The target is a bacterial HigA family addiction module antidote protein.

Target sequence: MSRPPTHPGEYIEETLEELNMSARELSLVLGVPTNRITEIVRGRRGITADTALRIGRWLGTGPDVWMNLQKTWELRTAEQDHGADIERSVRPREVAEADSPVYGT

Starting nanobody, numbered sequentially along the chain: EVQLVESGGGVVQPGGSLRLSCVASRITNGIRIAAWYRQTPGNQRDWLATIMAKGTTFYADSVKGRFTVSRDNAKNTVYLQMNSLRPEDTALYYCRDYKPNYWGQGTLVTVSS

Folding the sequences together gives this model.
């Protein structure tokens, strides 16, 4: 049984809790509207490159880890929501693959 | 007064392992969010890993799979386990506590080929 992928906003929320900061305080530190932070924390908004650069500078991690978390969440979510349908409707392009049942047909 | 003390650095051959420790002294509340950085001469400090109080971890791509950050709250200590070391990992390694925002003085790791 797979569990839902973790939205990057859950890590932001945990950070705020551990630092005793509100979403509004973070929005002032990052120079962004407060609703950007609250929507990310609640899983309703993804982390864009602009947000990743700001969070990455704030925490000293750089932006890449935040973009990777967003990418992973998007792929895992799409797999859970549409993966079976995609496998049924989209066939791999036929190449000389040893284990493909459509090989050479 | 808060003081972070890194230890465990040394000289190791490529492919080897080291475990670094970061102990907080004179902290009544313990380390809350800890991170490891490293620095080579003439360069900025590079972030490597972060561990939160609840154990959530993050890693830079350059060390993911080779380095593991962990903590022992009873000892007020954070660790960095470094495996599969390469000459490029030669650096001064720092521990950081985000609240208060404080740094240790560093422990030297040399990976000689």
């Amino acid at each position: 049984m797979s569990r839902p992928p973790t939205h990057p906003g859950e890590y932001i929320e945990e950070t705020l809790e551990e630092l005793n900061m509100s979403a509004r305080e973070l929005s002032l530190v990052l120079g962004v509207p407060t609703n950007r932070i609250t929507e990310i924390v609640r899983g309703r908004r993804g982390i864009t490159a602009d947000t990743a650069l700001r969070i990455g500078r704030w925490l000293g991690t750089g932006p890449d880890v935040w973009m990777n978390l967003q990418k992973t969440w998007e792929l895992r979510t799409a797999e859970q929501d549409h993966g079976a349908d995609i496998e049924r409707s989209v066939r791999p392009r036929e190449v000389a693959e040893a284990d493909s049942p459509v090989y050479g047909t | 007064e808060v003081q972070l003390v890194e230890s465990g650095g040394g000289v190791v051959q490529p492919g080897g392992s080291l475990r670094l420790s970061c102990v907080a002294s004179r902290i009544t509340n313990g380390i809350r969010i800890a991170a490891w950085y490293r620095q080579t001469p003439g360069n900025q400090r590079d972030w490597l890993a972060t561990i939160m109080a609840k154990g959530t971890t993050f890693y830079a791509d350059s060390v993911k799979g080779r380095f593991t950050v962990s903590r022992d709250n009873a000892k007020n200590t954070v660790y960095l386990q470094m495996n599969s070391l390469r000459p490029e990992d030669t650096a001064l390694y720092y521990c950081r506590d985000y609240k208060p925002n404080y740094w240790g003085q560093g422990t030297l790791v040399t990976v000689s080929s």

Nothing here rests on measurement; all structures and effects on binding are predictions.

It was through Phe58→Gln that the binder was first modified, and its predicted affinity fell sharply. In CDR2, the phenylalanine had packed against the target's Tyr11, Val65 and Leu69. Glutamine still reached Tyr11 and Val65 but lost Leu69, and its polar amide was presumably a poor substitute for a ring on so hydrophobic a surface. The starting design remained the template, the best design so far and the basis for the next round.

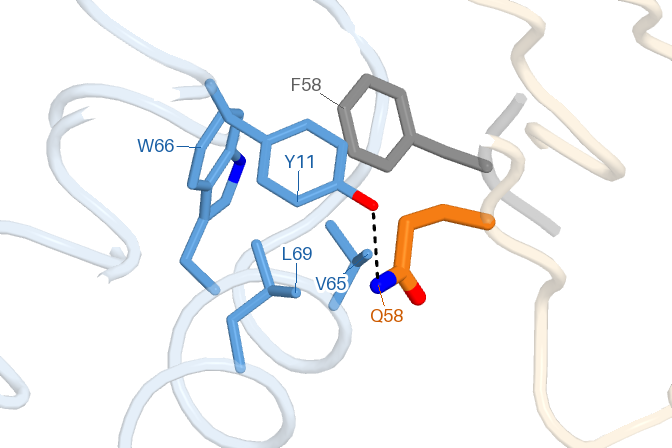
Phe58→Gln beside the target's Tyr11, Val65, Trp66 and Leu69, with the old side chain in gray, the new one in orange and target residues in blue. Each close-up shows one of several predicted models, with close polar atoms joined by dashes; the text counts only contacts that most of the models share.

For the variant combining Ile33→Leu and Tyr98→Val, predicted binding persisted about unchanged. In CDR1, isoleucine had touched the target's Glu18 and Leu19, whereas leucine touched only Leu19. In CDR3, tyrosine had packed against the target's Leu59 and hydrogen-bonded to its backbone, while valine found no lasting partner. The binder's Phe58 meanwhile gained contact with the target's Trp66. Gains and losses may have cancelled, but the effects of the two swaps could not be separated, and neither was kept.

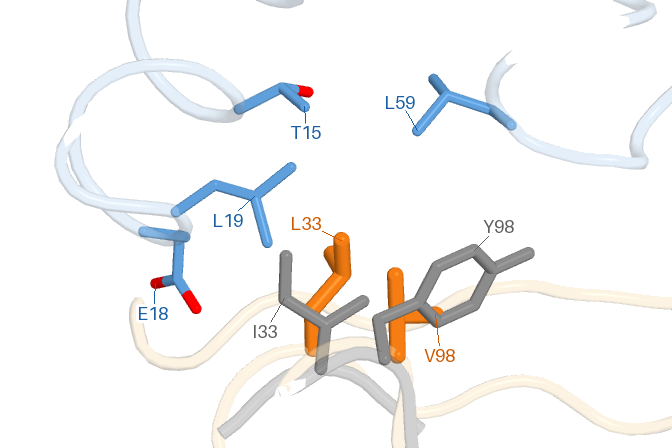
Ile33→Leu and Tyr98→Val with the target's Thr15, Glu18, Leu19 and Leu59.

The expected effect of Tyr98→Arg on affinity was strongly detrimental. The tyrosine had offered the target's Leu59 both a packing surface and a hydrogen bond. A flexible, charged arginine may have suited that spot poorly, but the variant could not be placed on the target with confidence, so its contacts were unknown. Tyr98 stayed.

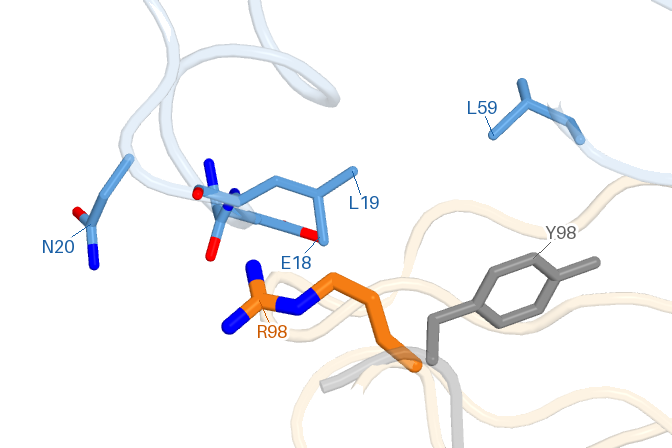
Tyr98→Arg, laid onto the earlier design's pose, near the target's Glu18, Leu19, Asn20 and Leu59.

Computed for Thr56→Gln was much weaker binding. This CDR2 threonine had rested against the target's Tyr11 and hydrogen-bonded to Glu14. Glutamine can also form hydrogen bonds, but no reliable binding arrangement emerged to show why it fared so badly. The template was left as it was.

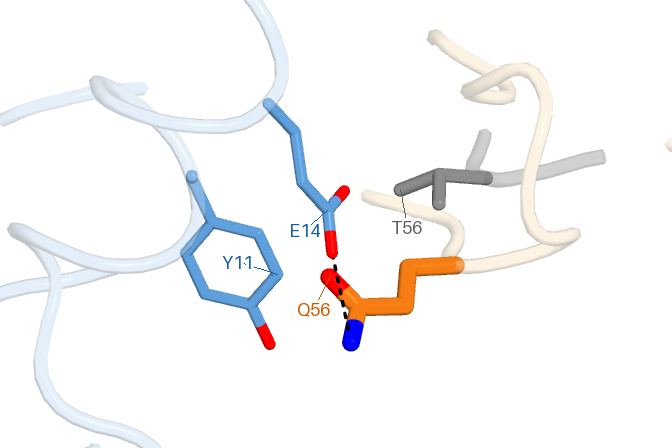
Thr56→Gln near the target's Tyr11 and Glu14.

Following Met52→Tyr, predicted binding was enhanced. The methionine, in CDR2, had packed against Glu14 on a target helix. Tyrosine kept that contact and extended to the neighbouring Thr15, both packing against it and forming a hydrogen bond. A rigid ring tipped with a hydroxyl apparently suited this partly polar face of the helix. The variant became the template.

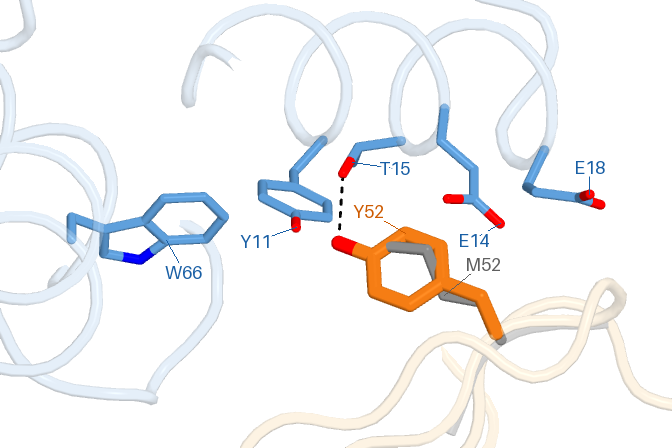
Met52→Tyr with the target's Tyr11, Glu14, Thr15, Glu18 and Trp66.

With Tyr52→Phe and Arg96→Ile together, the modelled complex seemed far more loosely bound. Phenylalanine packed against the target's Tyr11 and Glu14 but lost Thr15. In CDR3, Arg96 had been hydrogen-bonding to the backbone of the target's Leu59, and isoleucine made no persistent contact. The surroundings shifted too. Although the binder's Ile33 and Ala53 gained contacts with Glu14, Ile33 left Leu19, the framework's Tyr37 lost its bond to the Gly60 backbone, and Lys54 lost its salt bridge to Glu17. The binder's Asp97 also came near the like-charged Glu18 of the target. The damage could not be assigned to either swap alone, and both were dropped.

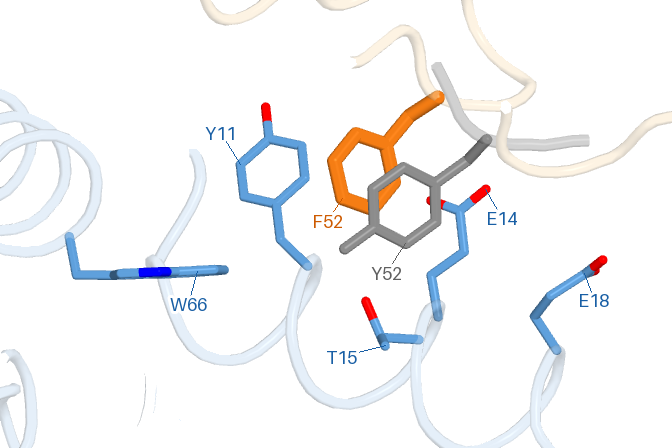
Tyr52→Phe with the target's Tyr11, Glu14, Thr15, Glu18 and Trp66.

Through Tyr98→Phe the binder lost a single hydroxyl, and its predicted affinity fell steeply. The ring still packed against the target's Leu59, but the hydrogen bond to that residue's backbone disappeared, as did the one from the binder's Arg96. A new contact between the binder's Phe58 and the target's Trp66 did not compensate. The hydroxyl probably helped hold this part of CDR3 in place, although the valine double variant had managed without it. Tyrosine was retained.

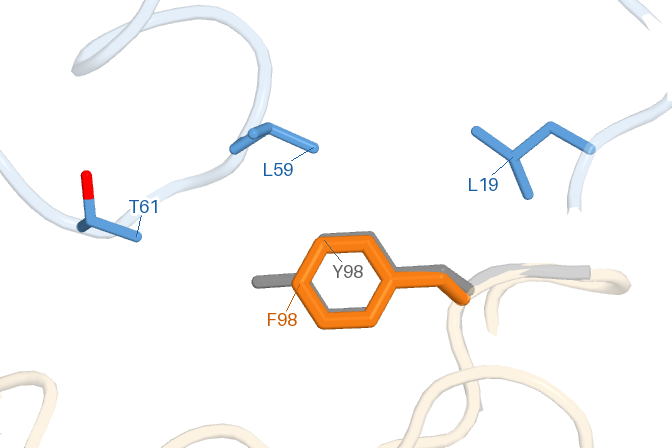
Tyr98→Phe with the target's Leu19, Leu59 and Thr61.

For the Lys54→Ser variant, binding was expected to stay about the same. The CDR2 lysine's salt bridge to the target's Glu17 gave way to a hydrogen bond from serine to Glu14. Ion pairs open to water often contribute little, which may be why one polar contact could stand in for the other. The template kept its lysine.

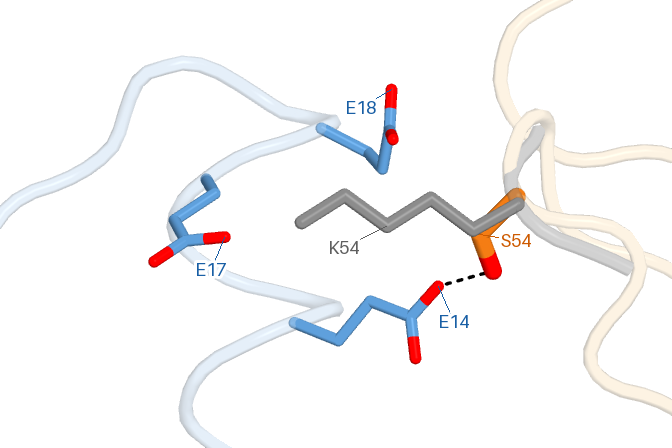
Lys54→Ser with the target's Glu14, Glu17 and Glu18.

The predicted effect on affinity of Ile33→Leu, this time alone, was beneficial. In this template, isoleucine had packed against the target's Thr15, Glu18 and Leu19. Leucine packed only against Leu19, but its backbone now hydrogen-bonded to Glu18. That glutamate also gained a bond from the backbone of the binder's Ala53 and packing from Tyr52, while losing its salt bridge and packing with the binder's Arg32. Moving the side-chain branch away from the backbone plausibly let Glu18 settle between CDR1 and CDR2. Such a gain might also have masked a cost of Tyr98→Val in the earlier pairing, though that template was different. Leu33 was carried forward.

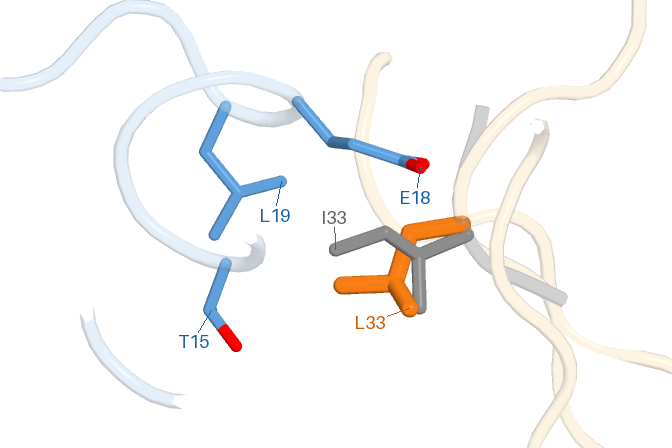
Ile33→Leu with the target's Thr15, Glu18 and Leu19.

Weaker binding was computed for Tyr52→Phe on its own. Phenylalanine preserved the packing against the target's Glu14, Thr15 and Glu18, and only the hydrogen bond to Thr15 was lost. This suggested that the tyrosine's hydroxyl contributed something beyond what the ring supplied. Tyr52 remained in the template.

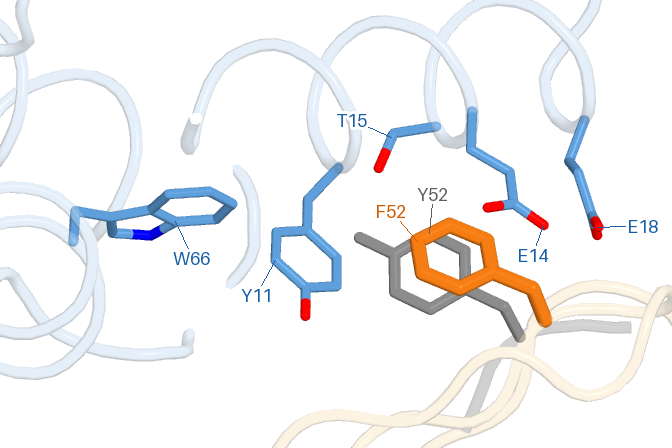
Tyr52→Phe alongside the target's Tyr11, Glu14, Thr15, Glu18 and Trp66.

Following Tyr52→Lys and Tyr98→Val, predicted binding was greatly reduced. The pair removed the tyrosines that had packed against and hydrogen-bonded to the target's Thr15 and Leu59, respectively. Lysine might seem a natural partner for the target's nearby glutamates, but no dependable model of the complex was obtained, and each swap's share of the loss stayed unknown. Neither was adopted.

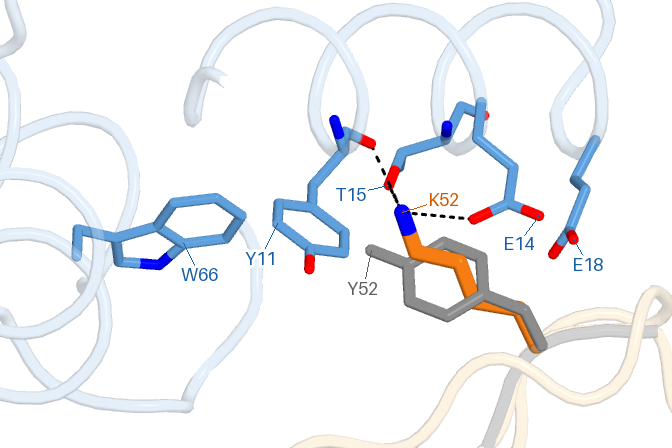
Tyr52→Lys near the target's Tyr11, Glu14, Thr15, Glu18 and Trp66.

With Tyr98→Gly, the predicted complex seemed much more loosely bound. Having no side chain, glycine gave up both the packing and the hydrogen bond at the target's Leu59, and merely grazed Leu19. That leucine in turn lost its packing with the binder's Leu33 and its backbone bond from Lys99. The empty space and added flexibility may have unsettled the neighbouring contacts. The template was unchanged.

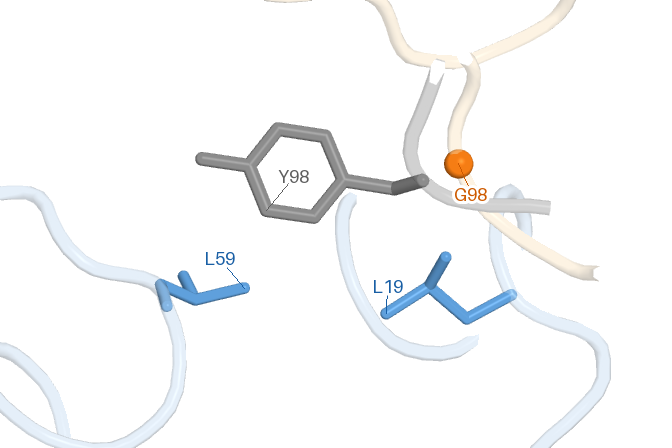
Tyr98→Gly with the target's Leu19 and Leu59.

It was through Thr56→Arg and Pro100→Tyr that the binder was next modified, and its predicted affinity rose. Where threonine had touched the target's Tyr11 and hydrogen-bonded to Glu14, arginine packed against both and formed salt bridges with Glu10 and Glu14. Position 100, in CDR3, had no sustained target contact before or after. Elsewhere, the binder's Tyr52 gained a hydrogen bond to the Tyr11 backbone, Leu33 packed against Glu18, and Phe58 traded Leu69 for Trp66. Arginine has a positive charge, which glutamine lacked, and this offered a plausible explanation on an acidic helix. An indirect effect of replacing the proline could not be excluded, however. Both swaps entered the template.

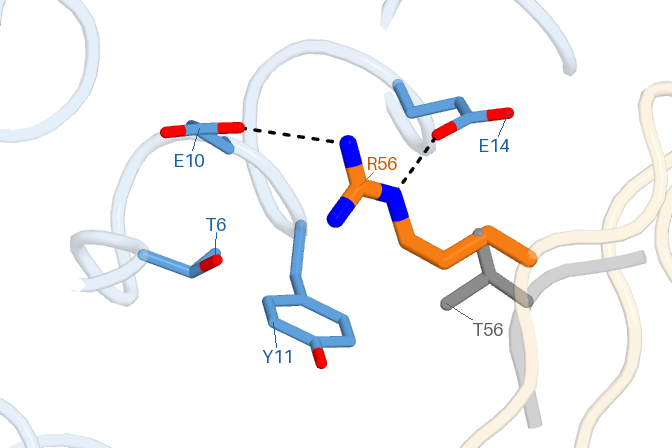
Thr56→Arg with the target's Thr6, Glu10, Tyr11 and Glu14.

For the Arg32→Gly variant, computed binding was essentially unchanged. By now this CDR1 arginine only brushed the target's Glu18, and glycine did the same. The binder's Lys99 lost its hydrogen bond to the backbone of the target's Leu19 without evident cost. The arginine appeared dispensable in this setting, but the swap brought no gain and was set aside.

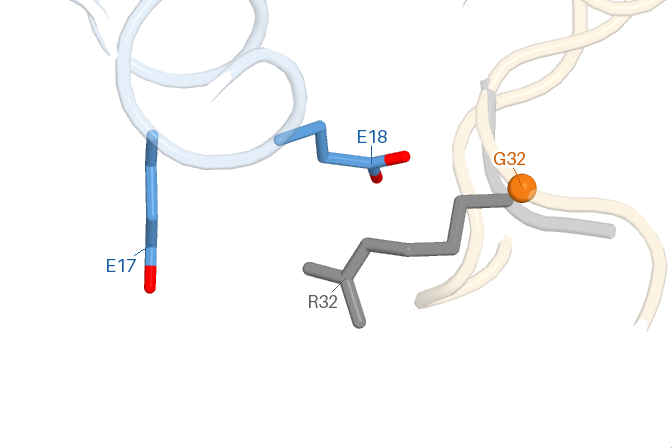
Arg32→Gly near the target's Glu17 and Glu18.

Little or no effect on affinity was expected from Lys99→Ile. Isoleucine maintained this CDR3 position's packing against the target's Leu19 while giving up the hydrogen bond to its backbone. As in the preceding round, that bond seemed to matter little, and a hydrocarbon surface was apparently enough. Lys99 stayed in place.

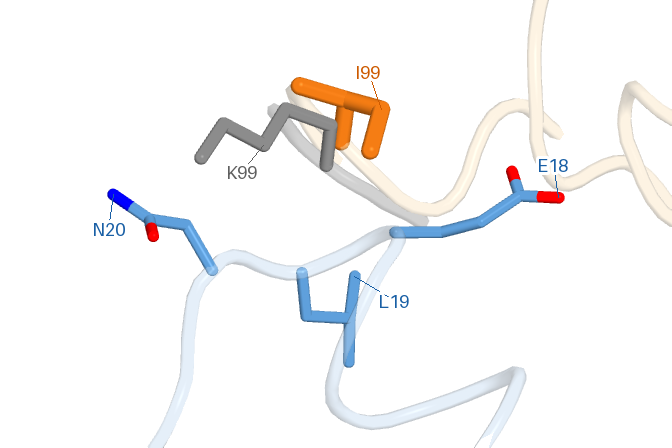
Lys99→Ile with the target's Glu18, Leu19 and Asn20.

Computed for Arg96→Val was weaker binding. The short valine lost arginine's hydrogen bond to the backbone of the target's Leu59 and made no stable contact of its own. The binder's Tyr37 also lost its packing and backbone bond at the target's Gly60. Isoleucine at position 96 had been accompanied by similar losses, suggesting that arginine supported a polar network where the target's helix runs into a loop. The arginine was kept.

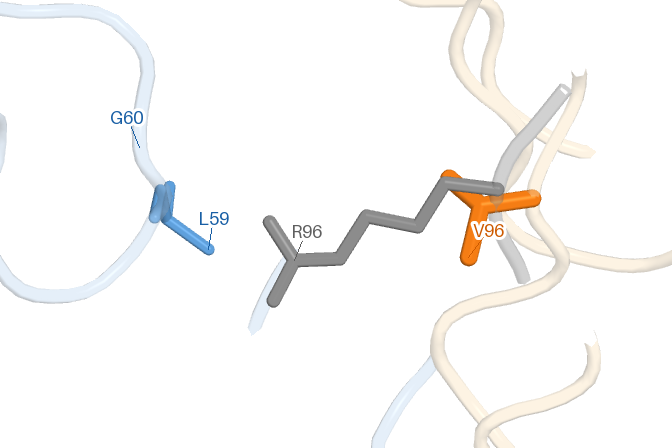
Arg96→Val with the target's Leu59 and Gly60.

Following Arg56→Leu, modelled binding was reduced. Leucine still packed against the target's Tyr11, and the backbone of the binder's Thr57 gained a hydrogen bond to that tyrosine, but the salt bridges to Glu10 and Glu14 and the packing on Glu14 were gone. Since Tyr100 was present in both designs, this round indicated that arginine itself was useful, probably through its reach and charge. The template retained it.

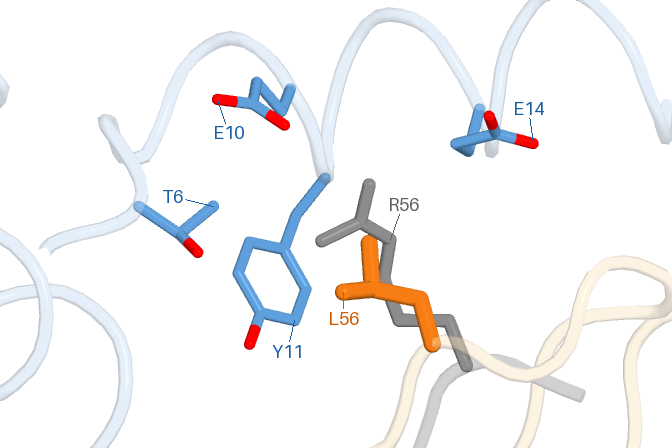
Arg56→Leu with the target's Thr6, Glu10, Tyr11 and Glu14.

With Tyr52→Trp, the complex seemed more loosely bound in the prediction. Tryptophan packed against the target's Tyr11, Glu14 and Glu18 and still hydrogen-bonded to Thr15, but it lost the packing on Thr15 and the bond to the Tyr11 backbone. Added contacts from the binder's Trp47 to the target's Gly60, and from Phe58 to Leu69, did not make up the difference. The site apparently favored tyrosine's particular shape and hydroxyl position over a larger ring, and the swap was not kept.

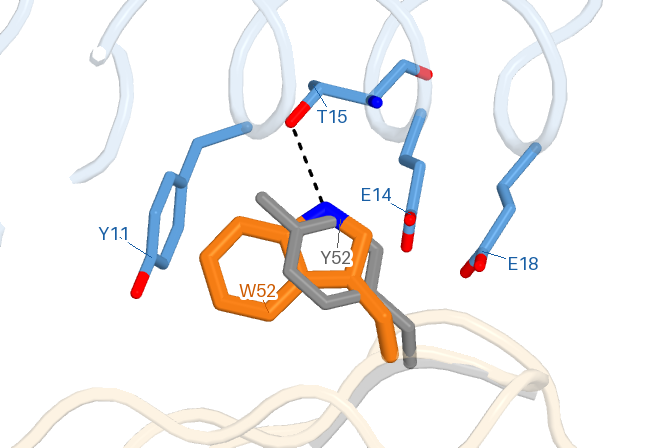
Tyr52→Trp with the target's Tyr11, Glu14, Thr15 and Glu18.

The best design overall therefore carried Ile33→Leu, Met52→Tyr, Thr56→Arg and Pro100→Tyr. It was predicted to bind far better than the starting nanobody, and its interface was modelled with confidence.

Final sequence: EVQLVESGGGVVQPGGSLRLSCVASRITNGIRLAAWYRQTPGNQRDWLATIYAKGRTFYADSVKGRFTVSRDNAKNTVYLQMNSLRPEDTALYYCRDYKYNYWGQGTLVTVSS

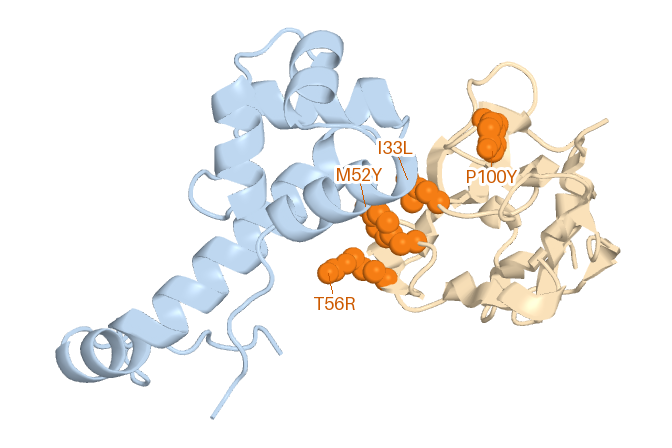
The whole final complex, with the target in pale blue, the binder in pale orange and the side chains that differ from the start as orange spheres.

Along the target's acidic helix, from Glu10 to Leu19, the predictions favored a binder with arginine at 56 to pair with Glu10 and Glu14, tyrosine at 52 to pack and hydrogen-bond around Tyr11 and Thr15, and leucine at 33 to cover Leu19 while the nearby backbone engaged Glu18. The hydrophobic patch formed by the target's Tyr11, Val65 and Trp66 favored phenylalanine over a polar side chain at 58. At the target's Leu59 and Gly60, the preference was for side chains able to hydrogen-bond to the backbone, namely the binder's Tyr98 and Arg96, accompanied by Tyr37. The framework's Trp47 and Asp61, never varied, completed the interface at the target's Thr61, Val65 and Asn68.

Binder positions 32, 54 and 99 tolerated the swaps tried, and the contribution of Tyr100 remained unresolved. The predictions argued against removing the hydroxyl at 52 or 98, enlarging the ring at 52, placing arginine or glycine at 98, using glutamine at 56 or 58, and exchanging the arginine at 56 or 96 for an aliphatic side chain.